Q: What is the target, and where does the binder sit?

A: It is the regulatory protein RecX from Candidatus Arthromitus, possibly just one domain. The site is mostly helical, with aromatic and aliphatic side chains among many charged ones. The structures and outcomes here are all computed predictions, with no experimental measurement behind them.

Q: The target sequence is: MSREFIIAKNLALKLLNRYDKTQKEMKKYLLDKCVDPNVADNVIKYLLEYNFINDCRYARNYINKNLLKYGEKKIFFDLILKGLDSEFLKAEFSKISDEQKIEIGVKICKKKYDAIKDKFEGFKIRHKLFCHLIGKGYDYDLATKILDQVYSRN

The starting design, an 89-residue minibinder, is: SEEKKEDKIAILKYYIFILLKVGKVEGVYPELFKIAEKYNDDNFDEFSDDLPDDEEELLKIIEEIGKKSKDKEISKIIIEELLKDYKNV

Folding the sequences together gives this model.
Amino acid sequence: MSREFIIAKNLALKLLNRYDKTQKEMKKYLLDKCVDPNVADNVIKYLLEYNFINDCRYARNYINKNLLKYGEKKIFFDLILKGLDSEFLKAEFSKISDEQKIEIGVKICKKKYDAIKDKFEGFKIRHKLFCHLIGKGYDYDLATKILDQVYSRN
Amino acid sequence: SEEKKEDKIAILKYYIFILLKVGKVEGVYPELFKIAEKYNDDNFDEFSDDLPDDEEELLKIIEEIGKKSKDKEISKIIIEELLKDYKNV
Repeated sequence: MSREFIIAKNLALKLLNRYDKTQKEMKKYLLDKCVDPNVADNVIKYLLEYNFINDCRYARNYINKNLLKYGEKKIFFDLILKGLDSEFLKAEFSKISDEQKIEIGVKICKKKYDAIKDKFEGFKIRHKLFCHLIGKGYDYDLATKILDQVYSRN
Repeated sequence: SEEKKEDKIAILKYYIFILLKVGKVEGVYPELFKIAEKYNDDNFDEFSDDLPDDEEELLKIIEEIGKKSKDKEISKIIIEELLKDYKNV
């Protein structure tokens, strides 16, 4: 092993001790540290071989963590930018029930409602909540279902 | 209806926000790009206030960003998701 490979490998392992990373993120990190591109590719191959990085694992953990705060679109685009495959992500999201997504979205809406209820007229609040959900990355269909449940208190 | 029109506008504004940030499209609308780079998921409302409330103008902005995108594959993915979402309104 070259000296440059050993140094780059140790940089990567030190980073991975604190943060999980995708292949794309790790390559960017090593190149930003001025590691030779061929050496960076060899380090990535090593990390993949020994399962120190795994994009599928990264994506599943990212989805599970971020569904508590964000809608599917936000998470999808974040992971696309991190180098994940769009068809893989669509398959992962299909495993999550609409009921679970709506329950999370209702909690997000109620938190936002409490923050704005004294700042706006009542009839304006529904659209403010809709825009908040859209900004969190919820699609139209799910955002509408969430709001219908929030306002169905009959 | 007016509610559906407002909903379409909010969705189009979100996809402009995403196209600028995720597609890394700064050269077409550099002032909007700077605002999008500054704002995160908690301040989308502030970004949306800097865009017109007109569906046709927003669609034109999206088209121009898509043509000028440095990352054609990512921008194509974003636009495909937009079309799917927008049609549901």

What happens with I to V at position 11 in helix 1, E to L at position 81 in helix 5, and V to Y at position 89 at the tail?

A: The mutant ranks far worse than the start. The binder's V11 and Y89 keep their predecessors' partners. L81 still lies against the target's F76 and F77, but cannot form glutamate's salt bridges to K73 and K90. That may contribute, though the substitutions are not separated.

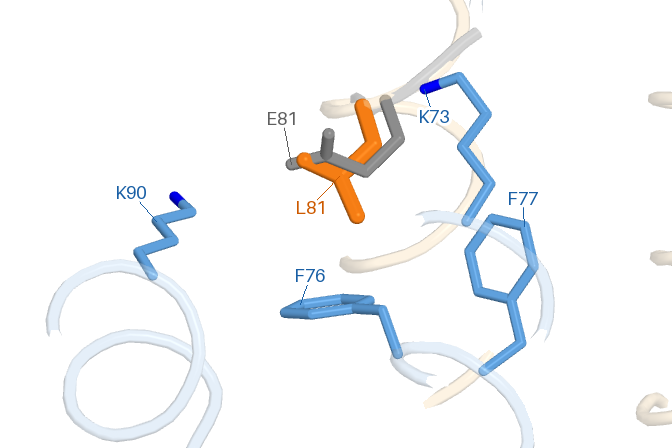
E to L at position 81 near K73, F76, F77 and K90, with the old side chain gray, the new one orange and target residues blue. Throughout, dashed lines are the polar contacts of just the one model drawn; some don't hold up in repeat predictions, and the text doesn't count them.

Q: And I to F at position 74, in helix 5?

A: The ranking hardly moves. Isoleucine only grazes the target, whereas the larger ring rests on its F77, I80 and L81. Extra hydrophobic contact here brings no evident gain.

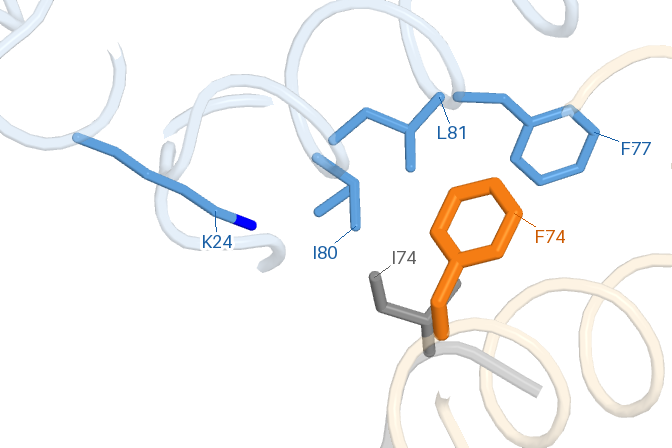
I to F at position 74, with the target's K24, F77, I80 and L81.

Q: What about A to M at position 10 and I to Y at position 11, in helix 1, with N to M at position 88 near the tail?

A: By the model, this mutant is far less likely to bind. The binder's M10 trades the target's F130 for H127 and C131, Y11 adds hydrogen bonds to the backbone of Y138 through Y140, and M88 reaches D141. Meanwhile the binder's D85 loses its hydrogen bond to the Y140 backbone. Bulkier residues may disturb the fit, but none can be singled out.

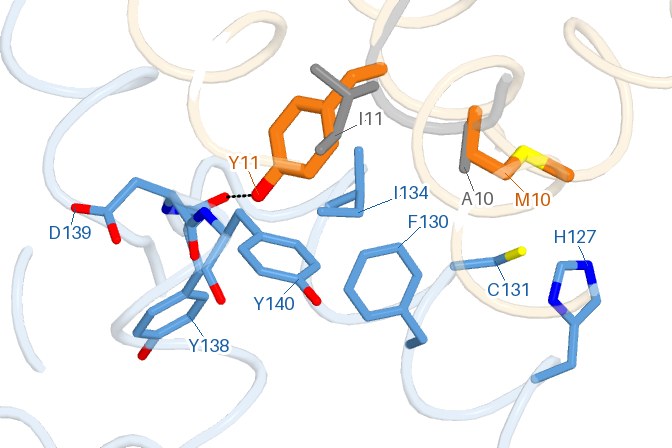
I to Y at position 11 and A to M at position 10, near the target's H127, F130, I134 and Y140.

Q: Y to F at position 29, in a loop?

A: It ranks level with the start. Neither ring has a lasting contact with the target, so the hydroxyl seems dispensable.

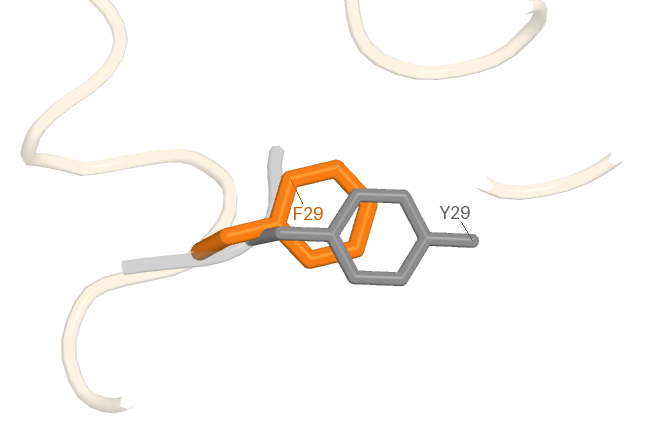
Y to F at position 29, with no target residue close enough to draw.

Q: How does D to S at position 85, in helix 5, fare?

A: It ranks worse. Aspartate sits close to the like-charged D139 of the target, but also hydrogen-bonds to the Y140 backbone. The shorter serine loses that bond and only brushes K73 and D139, which apparently outweighs any relief from repulsion.

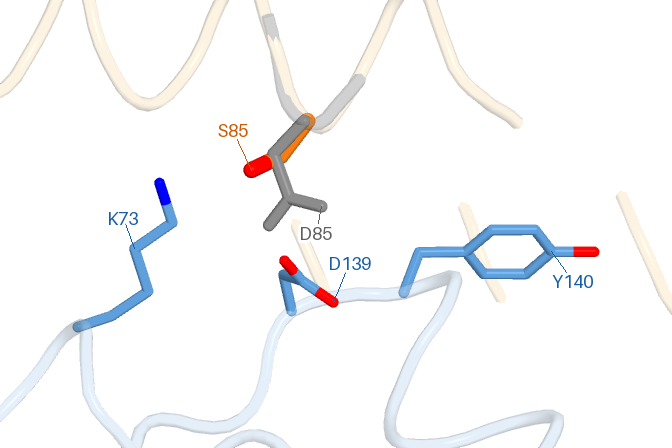
D to S at position 85, with the target's K73, D139 and Y140.

Q: I to K at position 18, in helix 1?

A: This mutant ranks better and becomes the running best. Lysine, like isoleucine, lies against the target's F77, as its hydrocarbon stem allows. Elsewhere, the binder's E3 and D7 engage the target's R126, and its Y15 hydrogen-bonds to K73, while its E81 loses the K90 bridge. The helix may settle differently, but the local contact does not explain the gain.

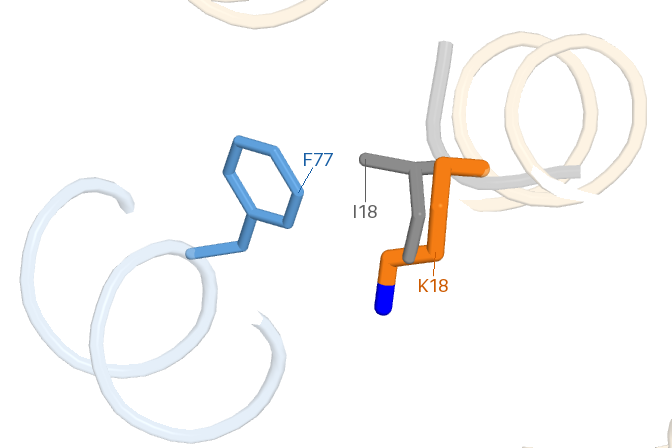
I to K at position 18, beside the target's F77.

Q: On that background, what about V to M at position 22 in helix 1, I to L at position 65 in helix 4, and D to E at position 85?

A: The model makes this mutant more likely to bind, and all three substitutions carry forward in the running best. The binder's M22 reaches the target's F77 as well as L81, while position 65 stays off the interface. The longer E85 keeps the Y140 backbone bond, gains a salt bridge to K73 and no longer shows the repulsion with D139. Added reach at either 22 or 85 could explain the gain.

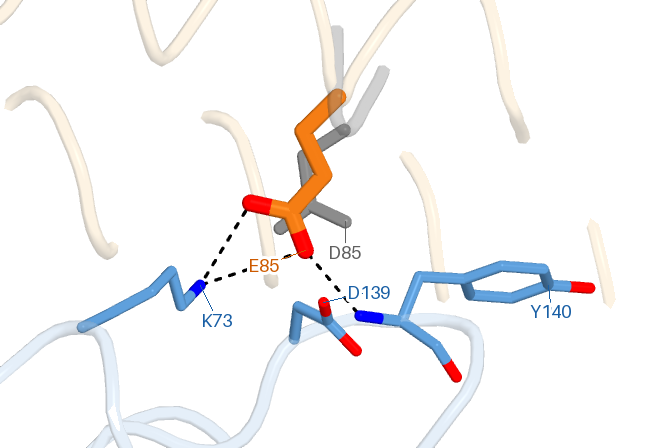
D to E at position 85, with the target's K73, D139 and Y140.

Q: I to V at position 78, in helix 5?

A: There is no real change from the running best. Valine still meets the target's F77, so the extra carbon seems unnecessary.

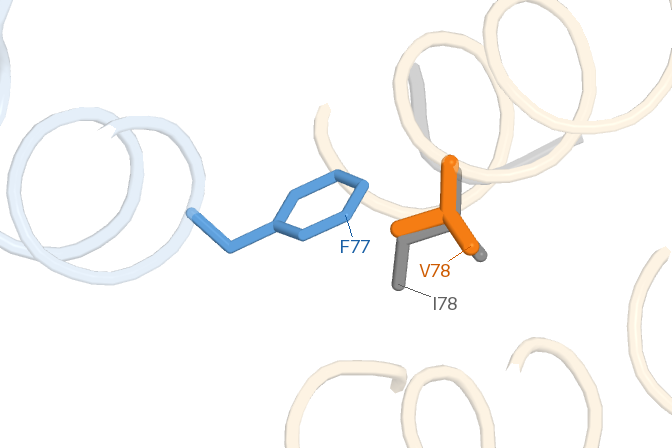
I to V at position 78, beside the target's F77.

Q: What of D to S at position 42, in a loop, with E to A at position 81 and E to Q at position 85?

A: Together they rank far worse. The binder's S42 gives up hydrogen bonds to the target's Y70 and H132 and a salt bridge to K136. A81 loses F76 and K90 and scarcely reaches F77. Q85 keeps the Y140 backbone bond but loses K73. Both packing and charge pairing diminish, so the cause is unresolved.

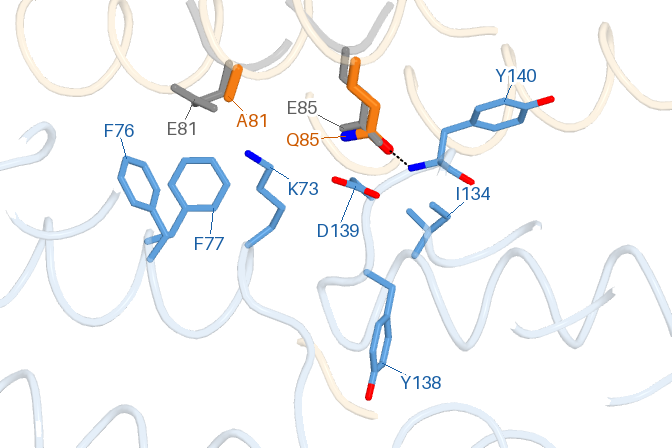
E to Q at position 85 and E to A at position 81, near the target's K73, F76, F77, D139 and Y140.

Q: And D to M at position 7, in helix 1, with K to L at position 18 and E to K at position 85?

A: Binding becomes far less likely, by the model. The binder's M7 stays on the target's F130 and Y140 but loses the R126 salt bridge, and L18 still touches F77. K85 pairs with D139, yet faces the positive K73 and loses the Y140 backbone bond. The lost polar links are plausible causes.

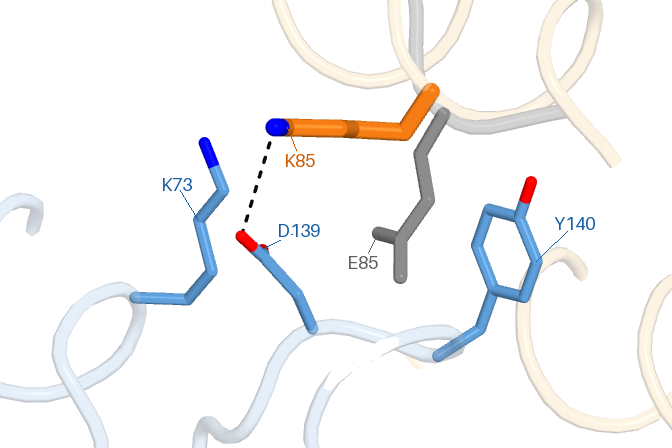
E to K at position 85, with the target's K73, D139 and Y140.

Q: K to E at position 4, early in helix 1?

A: The mutant ranks about the same. Either side chain merely skims the target's Y140, so charge seems to matter little here.

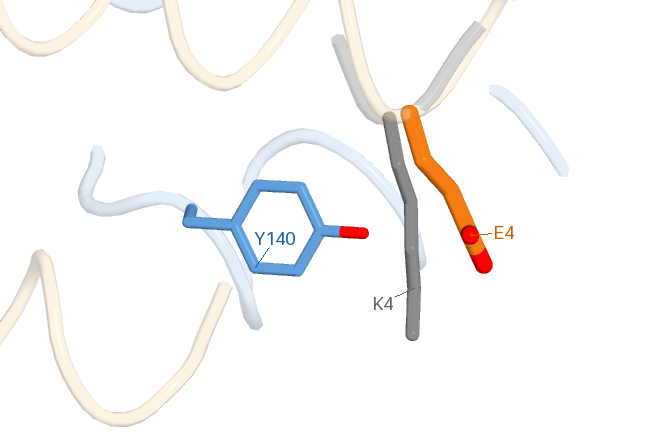
K to E at position 4, near the target's Y140.

Q: What about E to R at position 3, in helix 1, with M to F at position 22 and D to N at position 42?

A: The ranking holds steady. The binder's R3 replaces a salt bridge to the target's R126 with a like-charge encounter, and F22 still covers F77 and L81. N42 hydrogen-bonds to K136 but lets go of Y70 and H132. The acids at 3 and 42 look dispensable, unless the ring at 22 compensates.

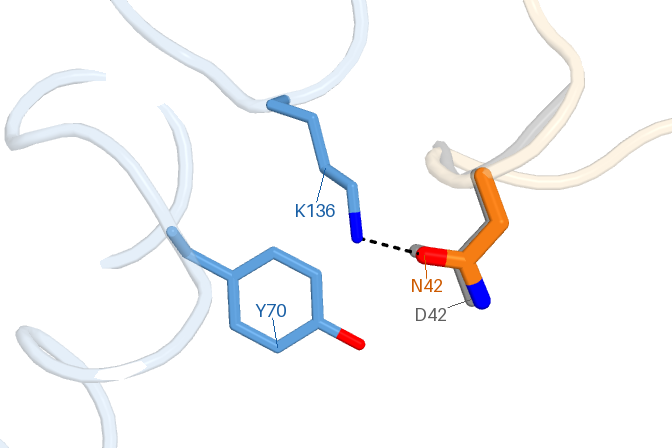
D to N at position 42, with the target's Y70 and K136.

Q: What does E to K at position 85 do alone?

A: It ranks worse than the running best. Lysine again bridges to the target's D139, at the price of facing K73 and losing the Y140 backbone bond, which its amine cannot accept. The drop is smaller than when positions 7 and 18 also change, suggesting that one or both of those substitutions add harm.

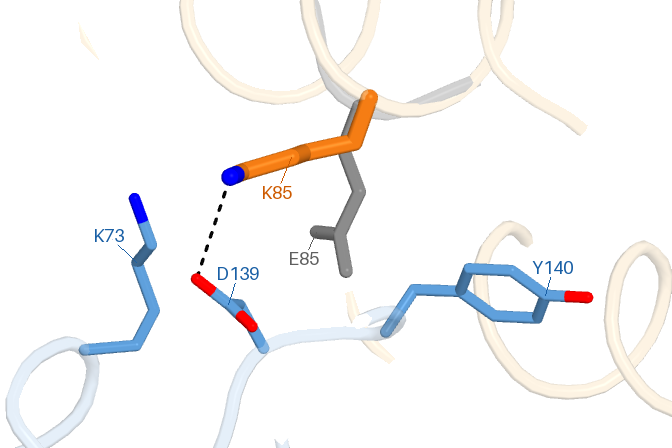
E to K at position 85 alone, with the target's K73, D139 and Y140.

Q: F to H at position 44, in helix 3?

A: The model rates this mutant less likely to bind. Phenylalanine covers the target's C131 and G135, while histidine keeps only G135, and the binder's D7 also loses its bridge to R126. A smaller, more polar ring probably suits this nonpolar patch less well.

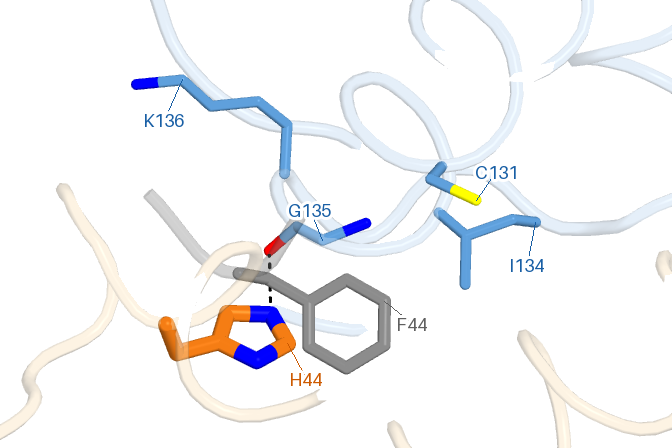
F to H at position 44, with the target's C131, I134, G135 and K136.

Q: I to M at position 79, in helix 5?

A: It ranks on a par with the running best. Neither residue makes steady contact with the target.

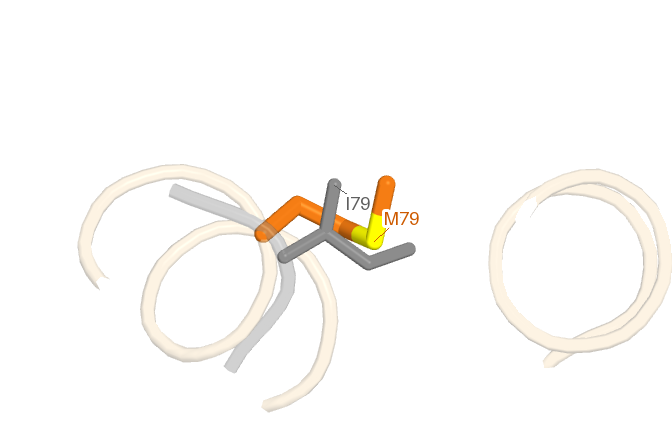
I to M at position 79, with no target residue close enough to draw.

Q: And I to K at position 79?

A: The ranking is again essentially unchanged. Lysine also stays clear of the target, which probably explains why even a charge is tolerated.

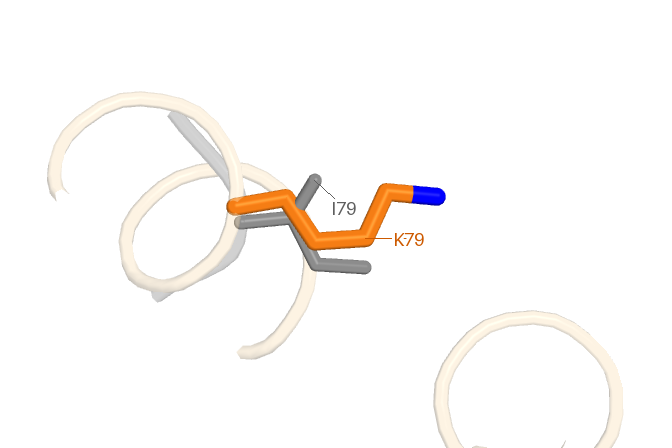
I to K at position 79, with no target residue in drawing range.

Q: E to K at position 81?

A: By the model, it is about as likely to bind. The salt bridge to the target's K90 goes, but lysine still lies along F76 and F77. That bridge therefore seems optional, and its loss is a weak explanation for the drops in the mutants carrying leucine or alanine here.

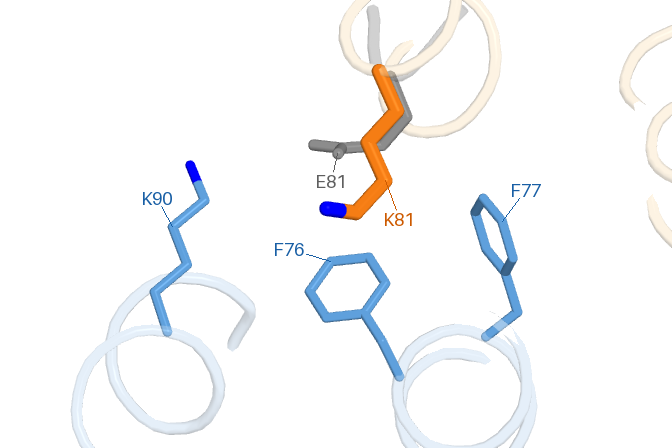
E to K at position 81, with the target's F76, F77 and K90.

Q: Which design is best overall?

A: The one with I to K at position 18, V to M at position 22, I to L at position 65 and D to E at position 85. It ranks far better than the start, with a confidently predicted interface. Its sequence is: SEEKKEDKIAILKYYIFKLLKMGKVEGVYPELFKIAEKYNDDNFDEFSDDLPDDEEELLKIIEELGKKSKDKEISKIIIEELLKEYKNV

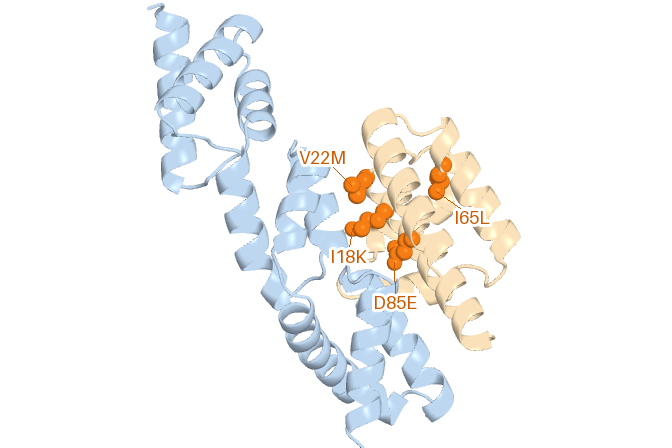
The final complex, with the target pale blue, the binder pale orange and side chains that differ from the start as orange spheres.

Q: What does this target want from a binder?

A: The predictions favor covering two nonpolar patches. The target's F76, F77, I80 and L81 meet binder positions 15, 18, 22, 74, 77, 78 and 81. Lysine does better than isoleucine at 18, methionine or phenylalanine fits at 22, and a long side chain of either charge serves at 81. The target's F130, C131, I134, G135 and Y140 meet positions 7, 10, 11, 14 and 44, with phenylalanine preferred to histidine at 44.

Among polar contacts, the clearest preference is an acid at binder position 85, able to accept a hydrogen bond from the target's Y140 backbone, with glutamate also pairing with K73. The binder's D7, D41, D42, D45 and D49 meet basic target residues too, though none is tested alone. Positions 4, 29 and 79 tolerate the changes tried.

The predictions argue against serine or lysine at 85 and, less certainly, against adding bulk at 10 and 11 or removing several interface acids together.